Biochemist: The target is a bacterial DUF1902 domain-containing protein: MTYTITVTNTGDWLWECDVTVGDLQGKIRVACETEQEAYDYAEKTFLPDLRRNYPRQLSDLVFPWEVPVEEPKPEVIE

The starting binder is a nanobody: QVQLVESGGGLVQAGDSLRVSCAGSGFFSDMYLLGWFRQAPGKEREFVASIYYEFFTDYADSVRGRFTISRDNAESMMYLQMNSLKPEDTAVYYCAASRPSGRPADEPEAYDYWGQGTQVTVSS

Computed backbone of the complex, before any changes:
């Protein structure tokens, strides 16, 4: 399941994040200083909270920091 | 602190439409998760609908396609539009609110604040 976030300035310290996730789309409004702060809120706070509240619908939503990294195997030194 | 008051319940006939409202006070706009639950006599409180912020909605299967949840943060209101009402929709309807809780939105435990309910009666 993929998502997109597009951030638009709508005023002093005001941002609108257009968020899509799967077939769903909507807008949230964020009050913060920078565009990156608004993006980070949508990606790292809003969407994870949404997934926790709607697990049956969004359990397949996976964020870049949650993608499994191949675990290093222990090195045999001997 | 949030207080919630439902209104708009009443007696209607099967097939009718009715809109119930939930008026919020205090930090209502901070309540990202809002929901409607209902309880018929002798039954457990059951999930009806939820809305996360102004973005994501969900519905119990028994009402999907007939009921529509919405919210108006500027007016501190949440609504449930109920169309094609059936006798089995008869219940006390409760609005509920929470900050994000980490619990599924179709469970009562996800919600910190509750109204006292409004009666909806659908006669055949």
């Amino acid at each position: 399941m993929t998502y997109t976030i597009t951030v638009t300035n709508t005023g002093d310290w005001l941002w609108e994040c257009d968020v899509t996730v799967g077939d769903l789309q909507g807008k949230i409004r964020v009050a913060c200083e920078t565009e990156q702060e608004a993006y980070d809120y949508a990606e790292k706070t809003f969407l994870p909270d949404l997934r926790r509240n709607y697990p049956r619908q969004l359990s397949d939503l996976v964020f870049p920091w949650e993608v499994p990294v191949e675990e290093p195997k222990p090195e045999v030194i001997e | 602190q949030v207080q919630l008051v439902e209104s708009g319940g009443g007696l209607v006939q099967a097939g009718d439409s009715l809109r119930v409202s939930c008026a919020g006070s205090g930090f209502f706009s901070d309540m990202y998760l809002l929901g409607w639950f209902r309880q018929a006599p002798g039954k457990e409180r059951e999930f009806v609908a939820s809305i996360y912020y102004e973005f994501f909605t969900d519905y119990a299967d028994s009402v999907r396609g007939r009921f529509t949840i919405s919210r108006d943060n500027a007016e501190s209101m949440m609504y449930l539009q109920m169309n094609s009402l059936k006798p089995e929709d008869t219940a006390v309807y409760y609005c509920a609110a929470s900050r994000p809780s980490g619990r599924p939105a179709d469970e009562p435990e996800a919600y910190d604040y509750w109204g006292q309910g409004t009666q909806v009666t659908v006669s055949s």

Where do they meet?

Structural biologist: The site spans target strand residues from Val19 to Arg29, helical residues from Tyr41 to Asn53, and a loop from Tyr54 to Gln57. Numbering is sequential along each chain, with no antibody scheme. All structures and binding effects here are computed, not measured. Each mutant is compared with the best design so far, the template, and only improvements carry forward.

Biochemist: Can I order Tyr32 to Val without worrying about losing binding?

Structural biologist: Yes, predicted binding holds steady. In CDR1, Tyr32 rests against target Tyr41, whereas valine finds no lasting contact. New contacts elsewhere, including a hydrogen bond from binder Tyr53 to target Tyr41, may compensate.

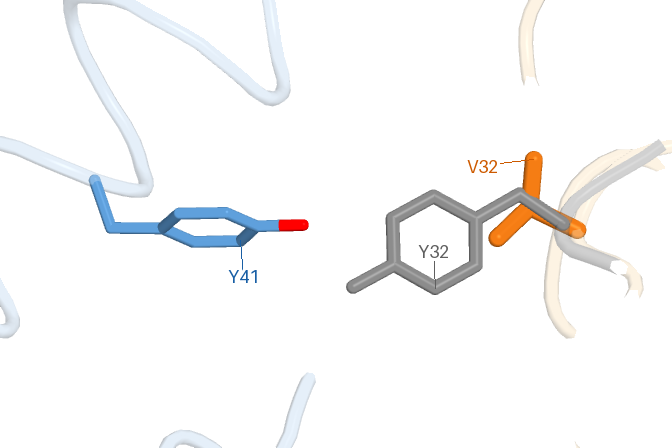
Tyr32 to Val beside target Tyr41, with the old side chain gray, the new one orange and the target blue. The close-ups each come from a single predicted structure, whose polar contacts are dashed; some don't hold up in repeat predictions, and the text doesn't count them.

Biochemist: Suppose Phe56 to Tyr were present. Would this be a poorer binder?

Structural biologist: No, it is predicted to be far better, and becomes the template. Either ring at this CDR2 position lies against target Leu24, Leu50, Tyr54 and Gln57. Elsewhere, binder Tyr53 gains contact with target Phe46, and binder Ser101 hydrogen-bonds to target Asn53. The hydroxyl may suit the patch's polar edge, but the unchanged local contacts don't explain so large a gain.

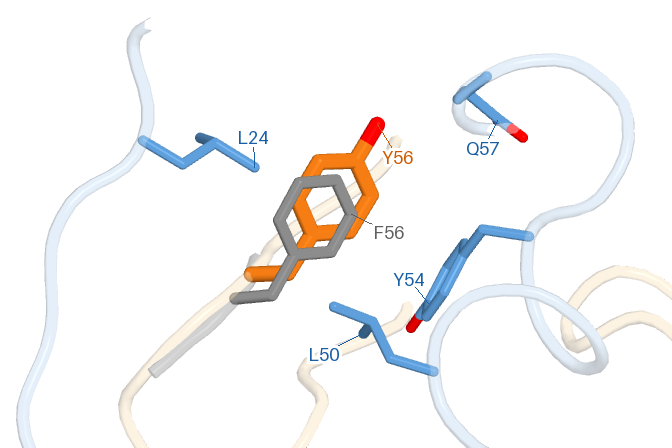
Phe56 to Tyr among target Leu24, Leu50, Tyr54 and Gln57.

Biochemist: Briefly: Ser101 to Asp and binding?

Structural biologist: The prediction is that it suffers. Ser101, in CDR3, hydrogen-bonds to target Asn53 through both backbone and side chain. Aspartate only grazes that residue, perhaps because its larger, charged group keeps the backbone away.

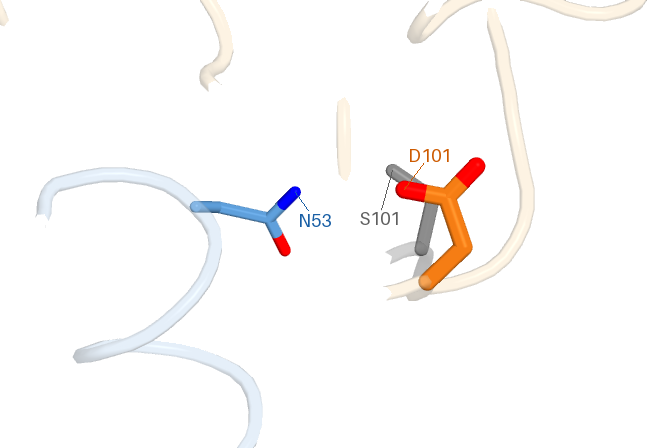
Ser101 to Asp beside target Asn53.

Biochemist: Does the Tyr56 to Val mutant bind more tightly than the template?

Structural biologist: No, computed binding is far weaker. Valine still touches target Leu24, Leu50 and Tyr54 but misses Gln57, and binder Glu54 loses its salt bridge to target Arg29. A short, branched side chain probably cannot fill the ring's space.

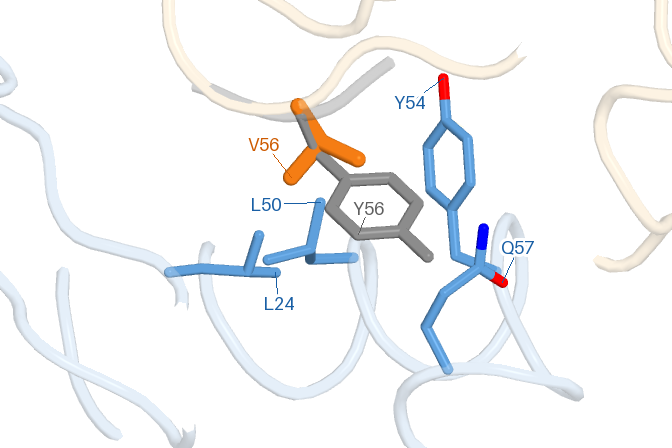
Tyr56 to Val among target Leu24, Leu50, Tyr54 and Gln57.

Biochemist: Would Pro104 to Arg hurt the binder's grip?

Structural biologist: Yes, it is expected to weaken greatly. Pro104 in CDR3 sits against target Pro55. Arginine keeps that contact but brings its positive charge beside target Arg56, which suggests repulsion. Binder Ser101 also loses a hydrogen bond to target Asn53.

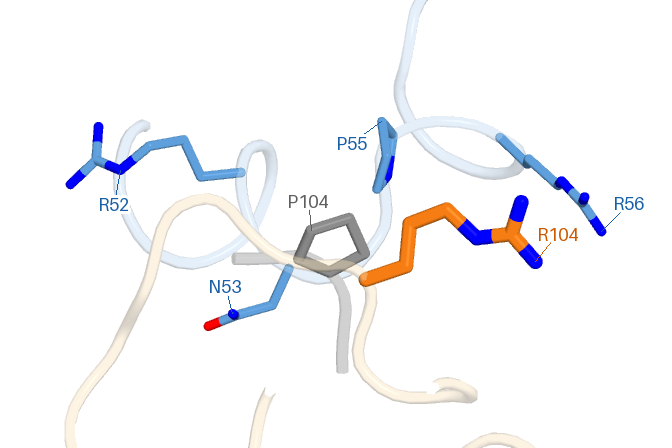
Pro104 to Arg near target Arg52, Asn53, Pro55 and Arg56.

Biochemist: Can I order Phe55 to His without risking binding?

Structural biologist: No, predicted binding drops sharply. Phe55 in CDR2 nestles between the target's strands and helix, against Val19, Val21, Leu24, Gln25, Gly26, Phe46 and Leu50. Polar histidine plausibly suits this greasy surface poorly, but the mutant cannot be placed reliably, so its contacts are unknown.

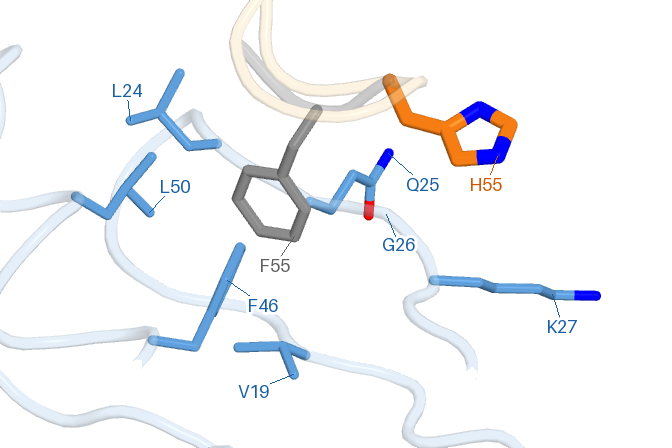
Phe55 to His among target Val19, Leu24, Phe46 and Leu50.

Biochemist: Suppose we had Leu33 to Asp. A poorer binder?

Structural biologist: Yes, far poorer in the model. Leu33 in CDR1 only brushes target Asn53 and Tyr54. Aspartate hydrogen-bonds to Asn53, but binder Ser101 loses its bonds to that residue, and binder Pro100 leaves target Asp49. The new bond seems to come at CDR3's expense.

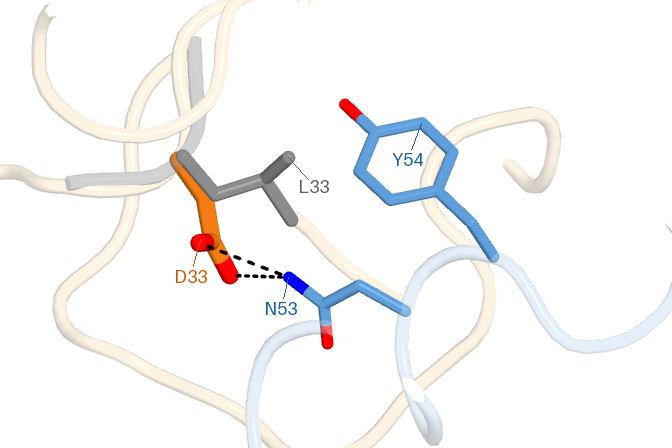
Leu33 to Asp beside target Asn53 and Tyr54.

Biochemist: In brief, Arg103 to Thr and binding?

Structural biologist: No appreciable effect is predicted. This CDR3 residue hydrogen-bonds to target Asn53 through its backbone, and threonine does the same.

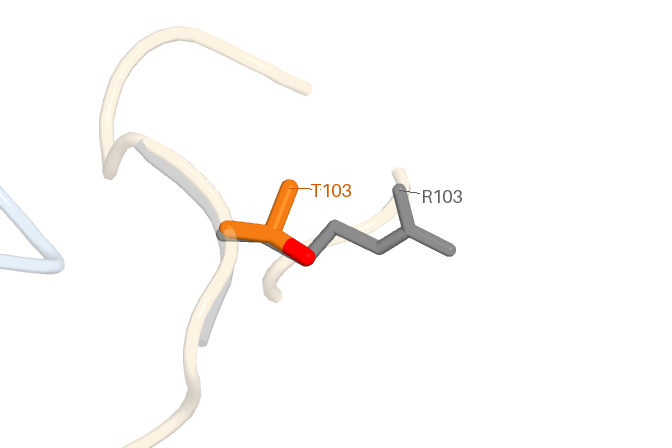
Arg103 to Thr, with no target residue close enough to draw.

Biochemist: Does Arg103 to Trp bind more tightly than the template?

Structural biologist: No, computed binding is essentially unchanged. The backbone bond to target Asn53 persists, and the bulky ring finds no partner on the target.

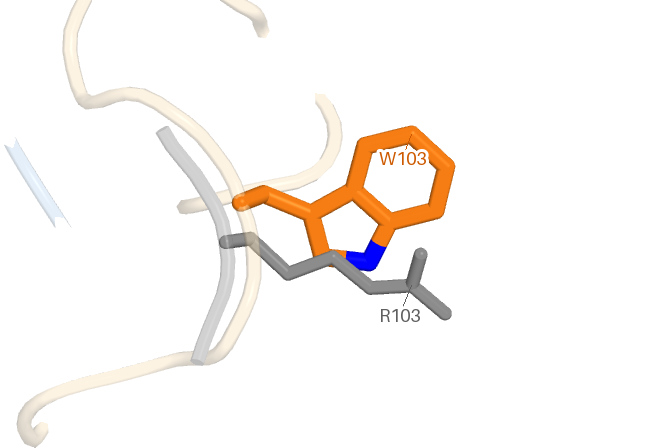
Arg103 to Trp, with no target residue near enough to show.

Biochemist: Would Arg103 to Lys loosen the grip?

Structural biologist: No, it is expected to hold. Lysine also keeps the backbone bond to target Asn53. Neither size nor charge appears to matter much here.

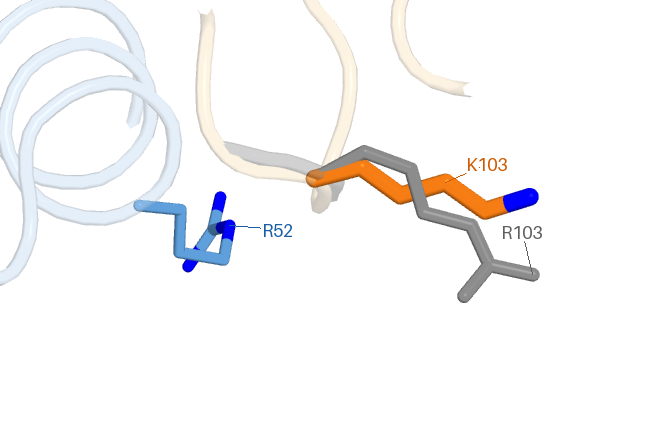
Arg103 to Lys near target Arg52.

Biochemist: Can I safely order Pro104 to Tyr?

Structural biologist: No, binding is predicted to drop. Tyrosine touches target Arg56 as well as Pro55, while binder Phe55 loses target Gln25. Since an uncharged replacement also costs something, proline's compact, rigid shape may matter in itself.

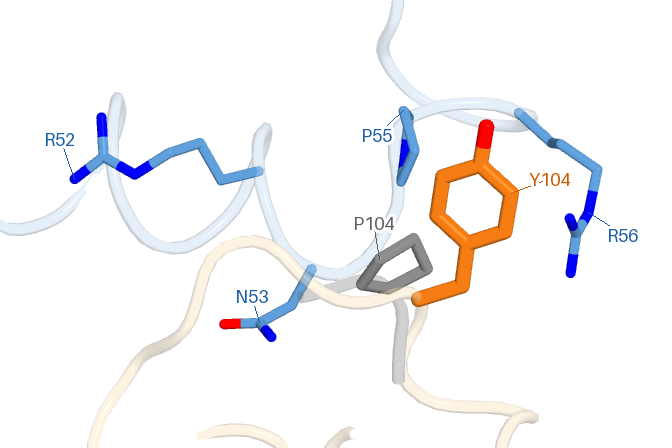
Pro104 to Tyr near target Arg52, Asn53, Pro55 and Arg56.

Biochemist: Suppose Tyr32 to Phe were present. Would binding be poorer?

Structural biologist: No, it is modelled as better, and this mutant becomes the template. In the outgoing template, Tyr32 hydrogen-bonds to target Tyr41 and leans on target Phe46. Phenylalanine keeps only the latter contact, and binder Phe55 loses target Gln25. These losses don't explain the gain, though the hydroxyl appears dispensable.

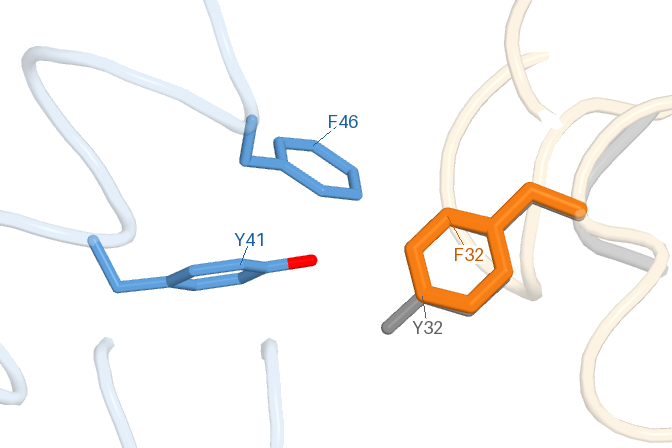
Tyr32 to Phe beside target Tyr41 and Phe46.

Biochemist: Briefly, what does Leu33 to Ala do?

Structural biologist: It severely impairs predicted binding. Leucine skims target Asn53 and Tyr54, alanine only Asn53. Binder Phe55 loses target Val19 and Leu50, while binder Tyr56 trades target Gln57 for Leu58. Taken with the aspartate mutant, this suggests leucine's hydrophobic bulk supports the neighboring binding loops.

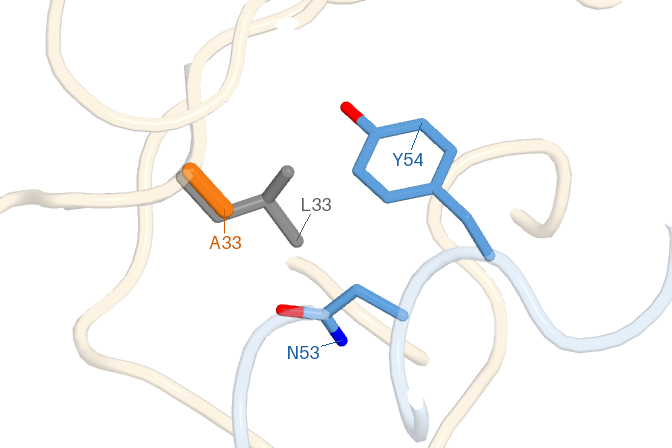
Leu33 to Ala beside target Asn53 and Tyr54.

Biochemist: Is Tyr52 to Asp tighter than the template?

Structural biologist: No, it is computed to be far weaker. Tyr52 in CDR2 lies across target Phe46, Asp49, Leu50, Asn53 and Tyr54. The mutant has no trustworthy bound arrangement, but aspartate would presumably give up that broad packing and put negative charge near target Asp49.

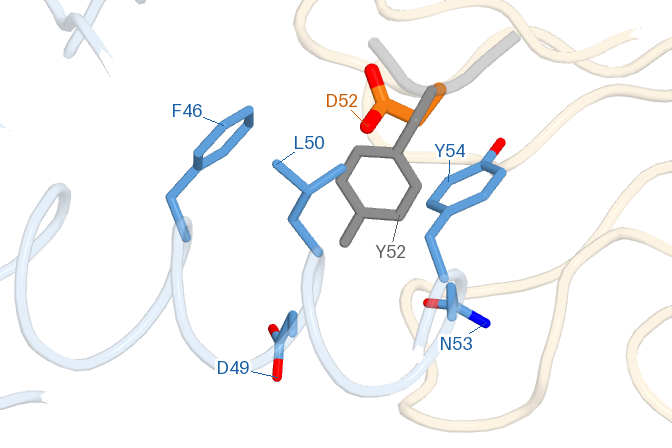
Tyr52 to Asp, laid onto the template's pose, with target Phe46, Asp49, Leu50, Asn53 and Tyr54.

Biochemist: Would Glu54 to Asp hurt the grip?

Structural biologist: No, predicted binding stays about level. Glu54 in CDR2 forms a salt bridge with target Arg29, while the shorter aspartate makes no persistent contact. That bridge apparently contributes little.

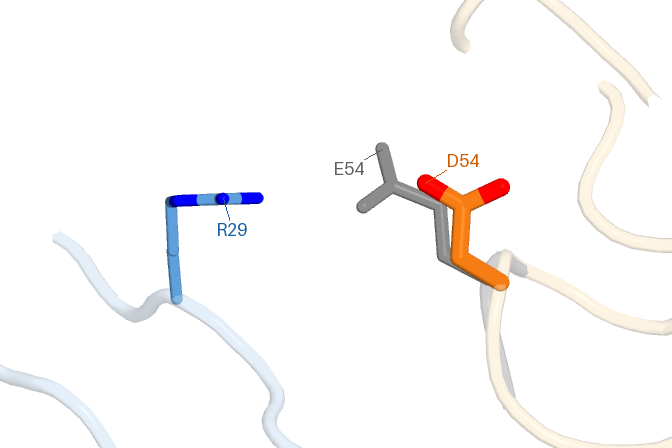
Glu54 to Asp near target Arg29.

Biochemist: Can I order Tyr53 to His and keep the binding?

Structural biologist: No, a drop is expected. Both rings at this CDR2 position touch target Ile28 and Phe46, but histidine lacks tyrosine's hydrogen bond to the backbone of target Arg29, probably for want of reach. Binder Glu54 also loses its salt bridge, and binder Phe55 swaps target Leu24 for Val21.

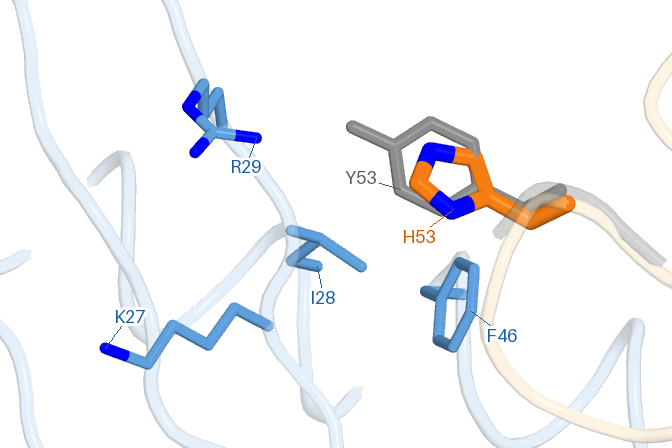
Tyr53 to His among target Lys27, Ile28, Arg29 and Phe46.

Biochemist: Suppose the binder carried Tyr56 to Arg. Would it be poorer?

Structural biologist: Yes, far poorer by prediction. Arginine still meets target Leu24, Leu50, Tyr54 and Gln57, and binder Phe55 even gains target Val21 and Gln25, so contacts alone don't account for it. A charge against those leucines is probably a costly substitute for an aromatic ring.

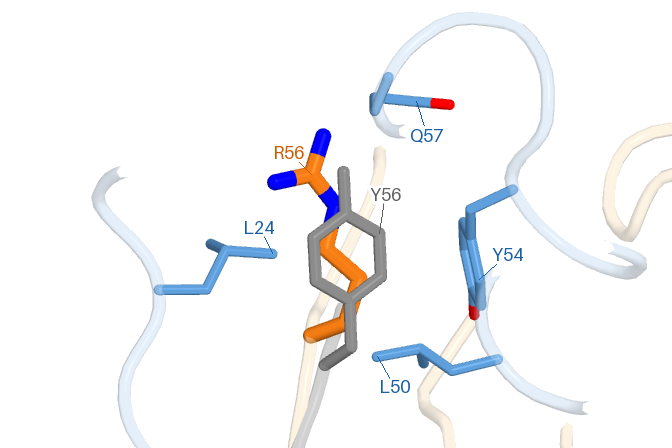
Tyr56 to Arg among target Leu24, Leu50, Tyr54 and Gln57.

Biochemist: In short, Ser101 to Gly and binding?

Structural biologist: Predicted binding improves, and the replacement joins the template. Serine's side-chain bond to target Asn53 goes, but the backbone now bonds to target Arg52 as well as Asn53. Binder Tyr52 gains hydrogen bonds to the backbone of target Phe46 and Leu50, and binder Phe55 picks up target Val21. Glycine's small size and flexibility may let the loop settle closer.

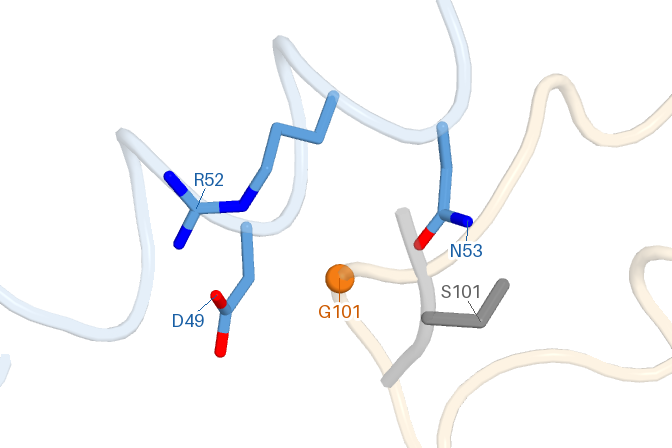
Ser101 to Gly near target Asp49, Arg52 and Asn53.

Biochemist: Does Asp106 to Glu bind more tightly than this template?

Structural biologist: No, modelled binding is much the same. Either acid at this CDR3 position forms a salt bridge with target Arg56, so the extra length seems tolerated.

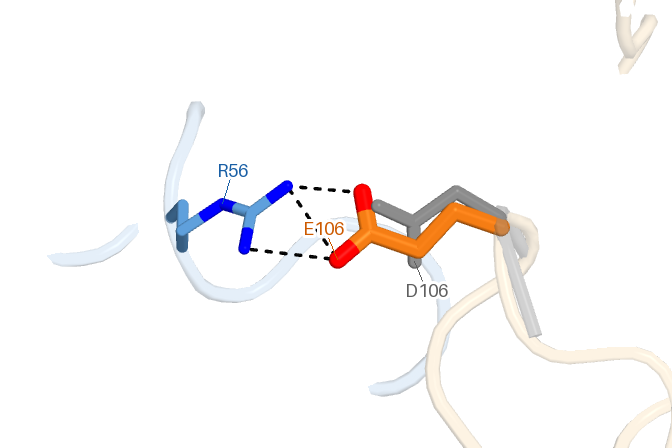
Asp106 to Glu beside target Arg56.

Biochemist: Which design comes out best overall?

Structural biologist: The one carrying Phe56 to Tyr, Tyr32 to Phe and Ser101 to Gly. It is predicted to bind far better than the start, with a confidently modelled interface. Its sequence is: QVQLVESGGGLVQAGDSLRVSCAGSGFFSDMFLLGWFRQAPGKEREFVASIYYEFYTDYADSVRGRFTISRDNAESMMYLQMNSLKPEDTAVYYCAASRPGGRPADEPEAYDYWGQGTQVTVSS

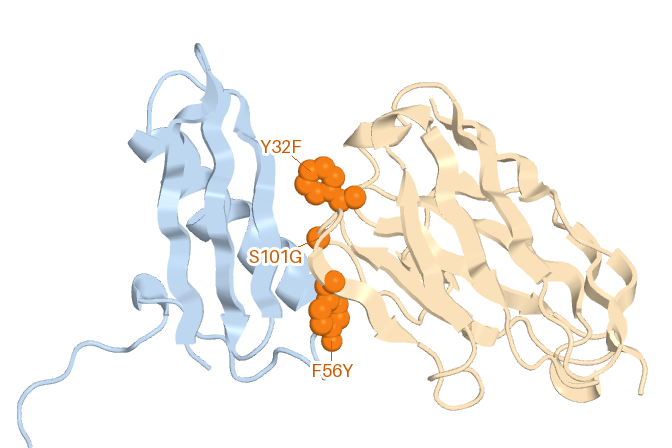
The final complex, with the target pale blue, the binder pale orange and side chains that differ from the start as orange spheres.

Biochemist: So what does this target want from a binder?

Structural biologist: The predictions favor an aromatic CDR2 covering the hydrophobic surface around target Leu24, Phe46 and Leu50. On the binder, that means Tyr52 along the helix, Tyr53 reaching the strand backbone, Phe55 between strands and helix, and tyrosine ahead of phenylalanine at 56. In CDR1 they favor Phe32, and Leu33 despite its slight direct contact.

For CDR3, they favor backbone hydrogen bonds to target Arg52 and Asn53, with glycine at binder position 101 and proline at 104. Either acid serves at binder positions 54 and 106, and 103 accepts every side chain tried, probably because its backbone makes the contact.

They argue against exchanging the CDR2 aromatics for smaller or charged residues, shrinking binder Leu33, putting aspartate at 101, or adding bulk at 104, especially with a positive charge beside target Arg56.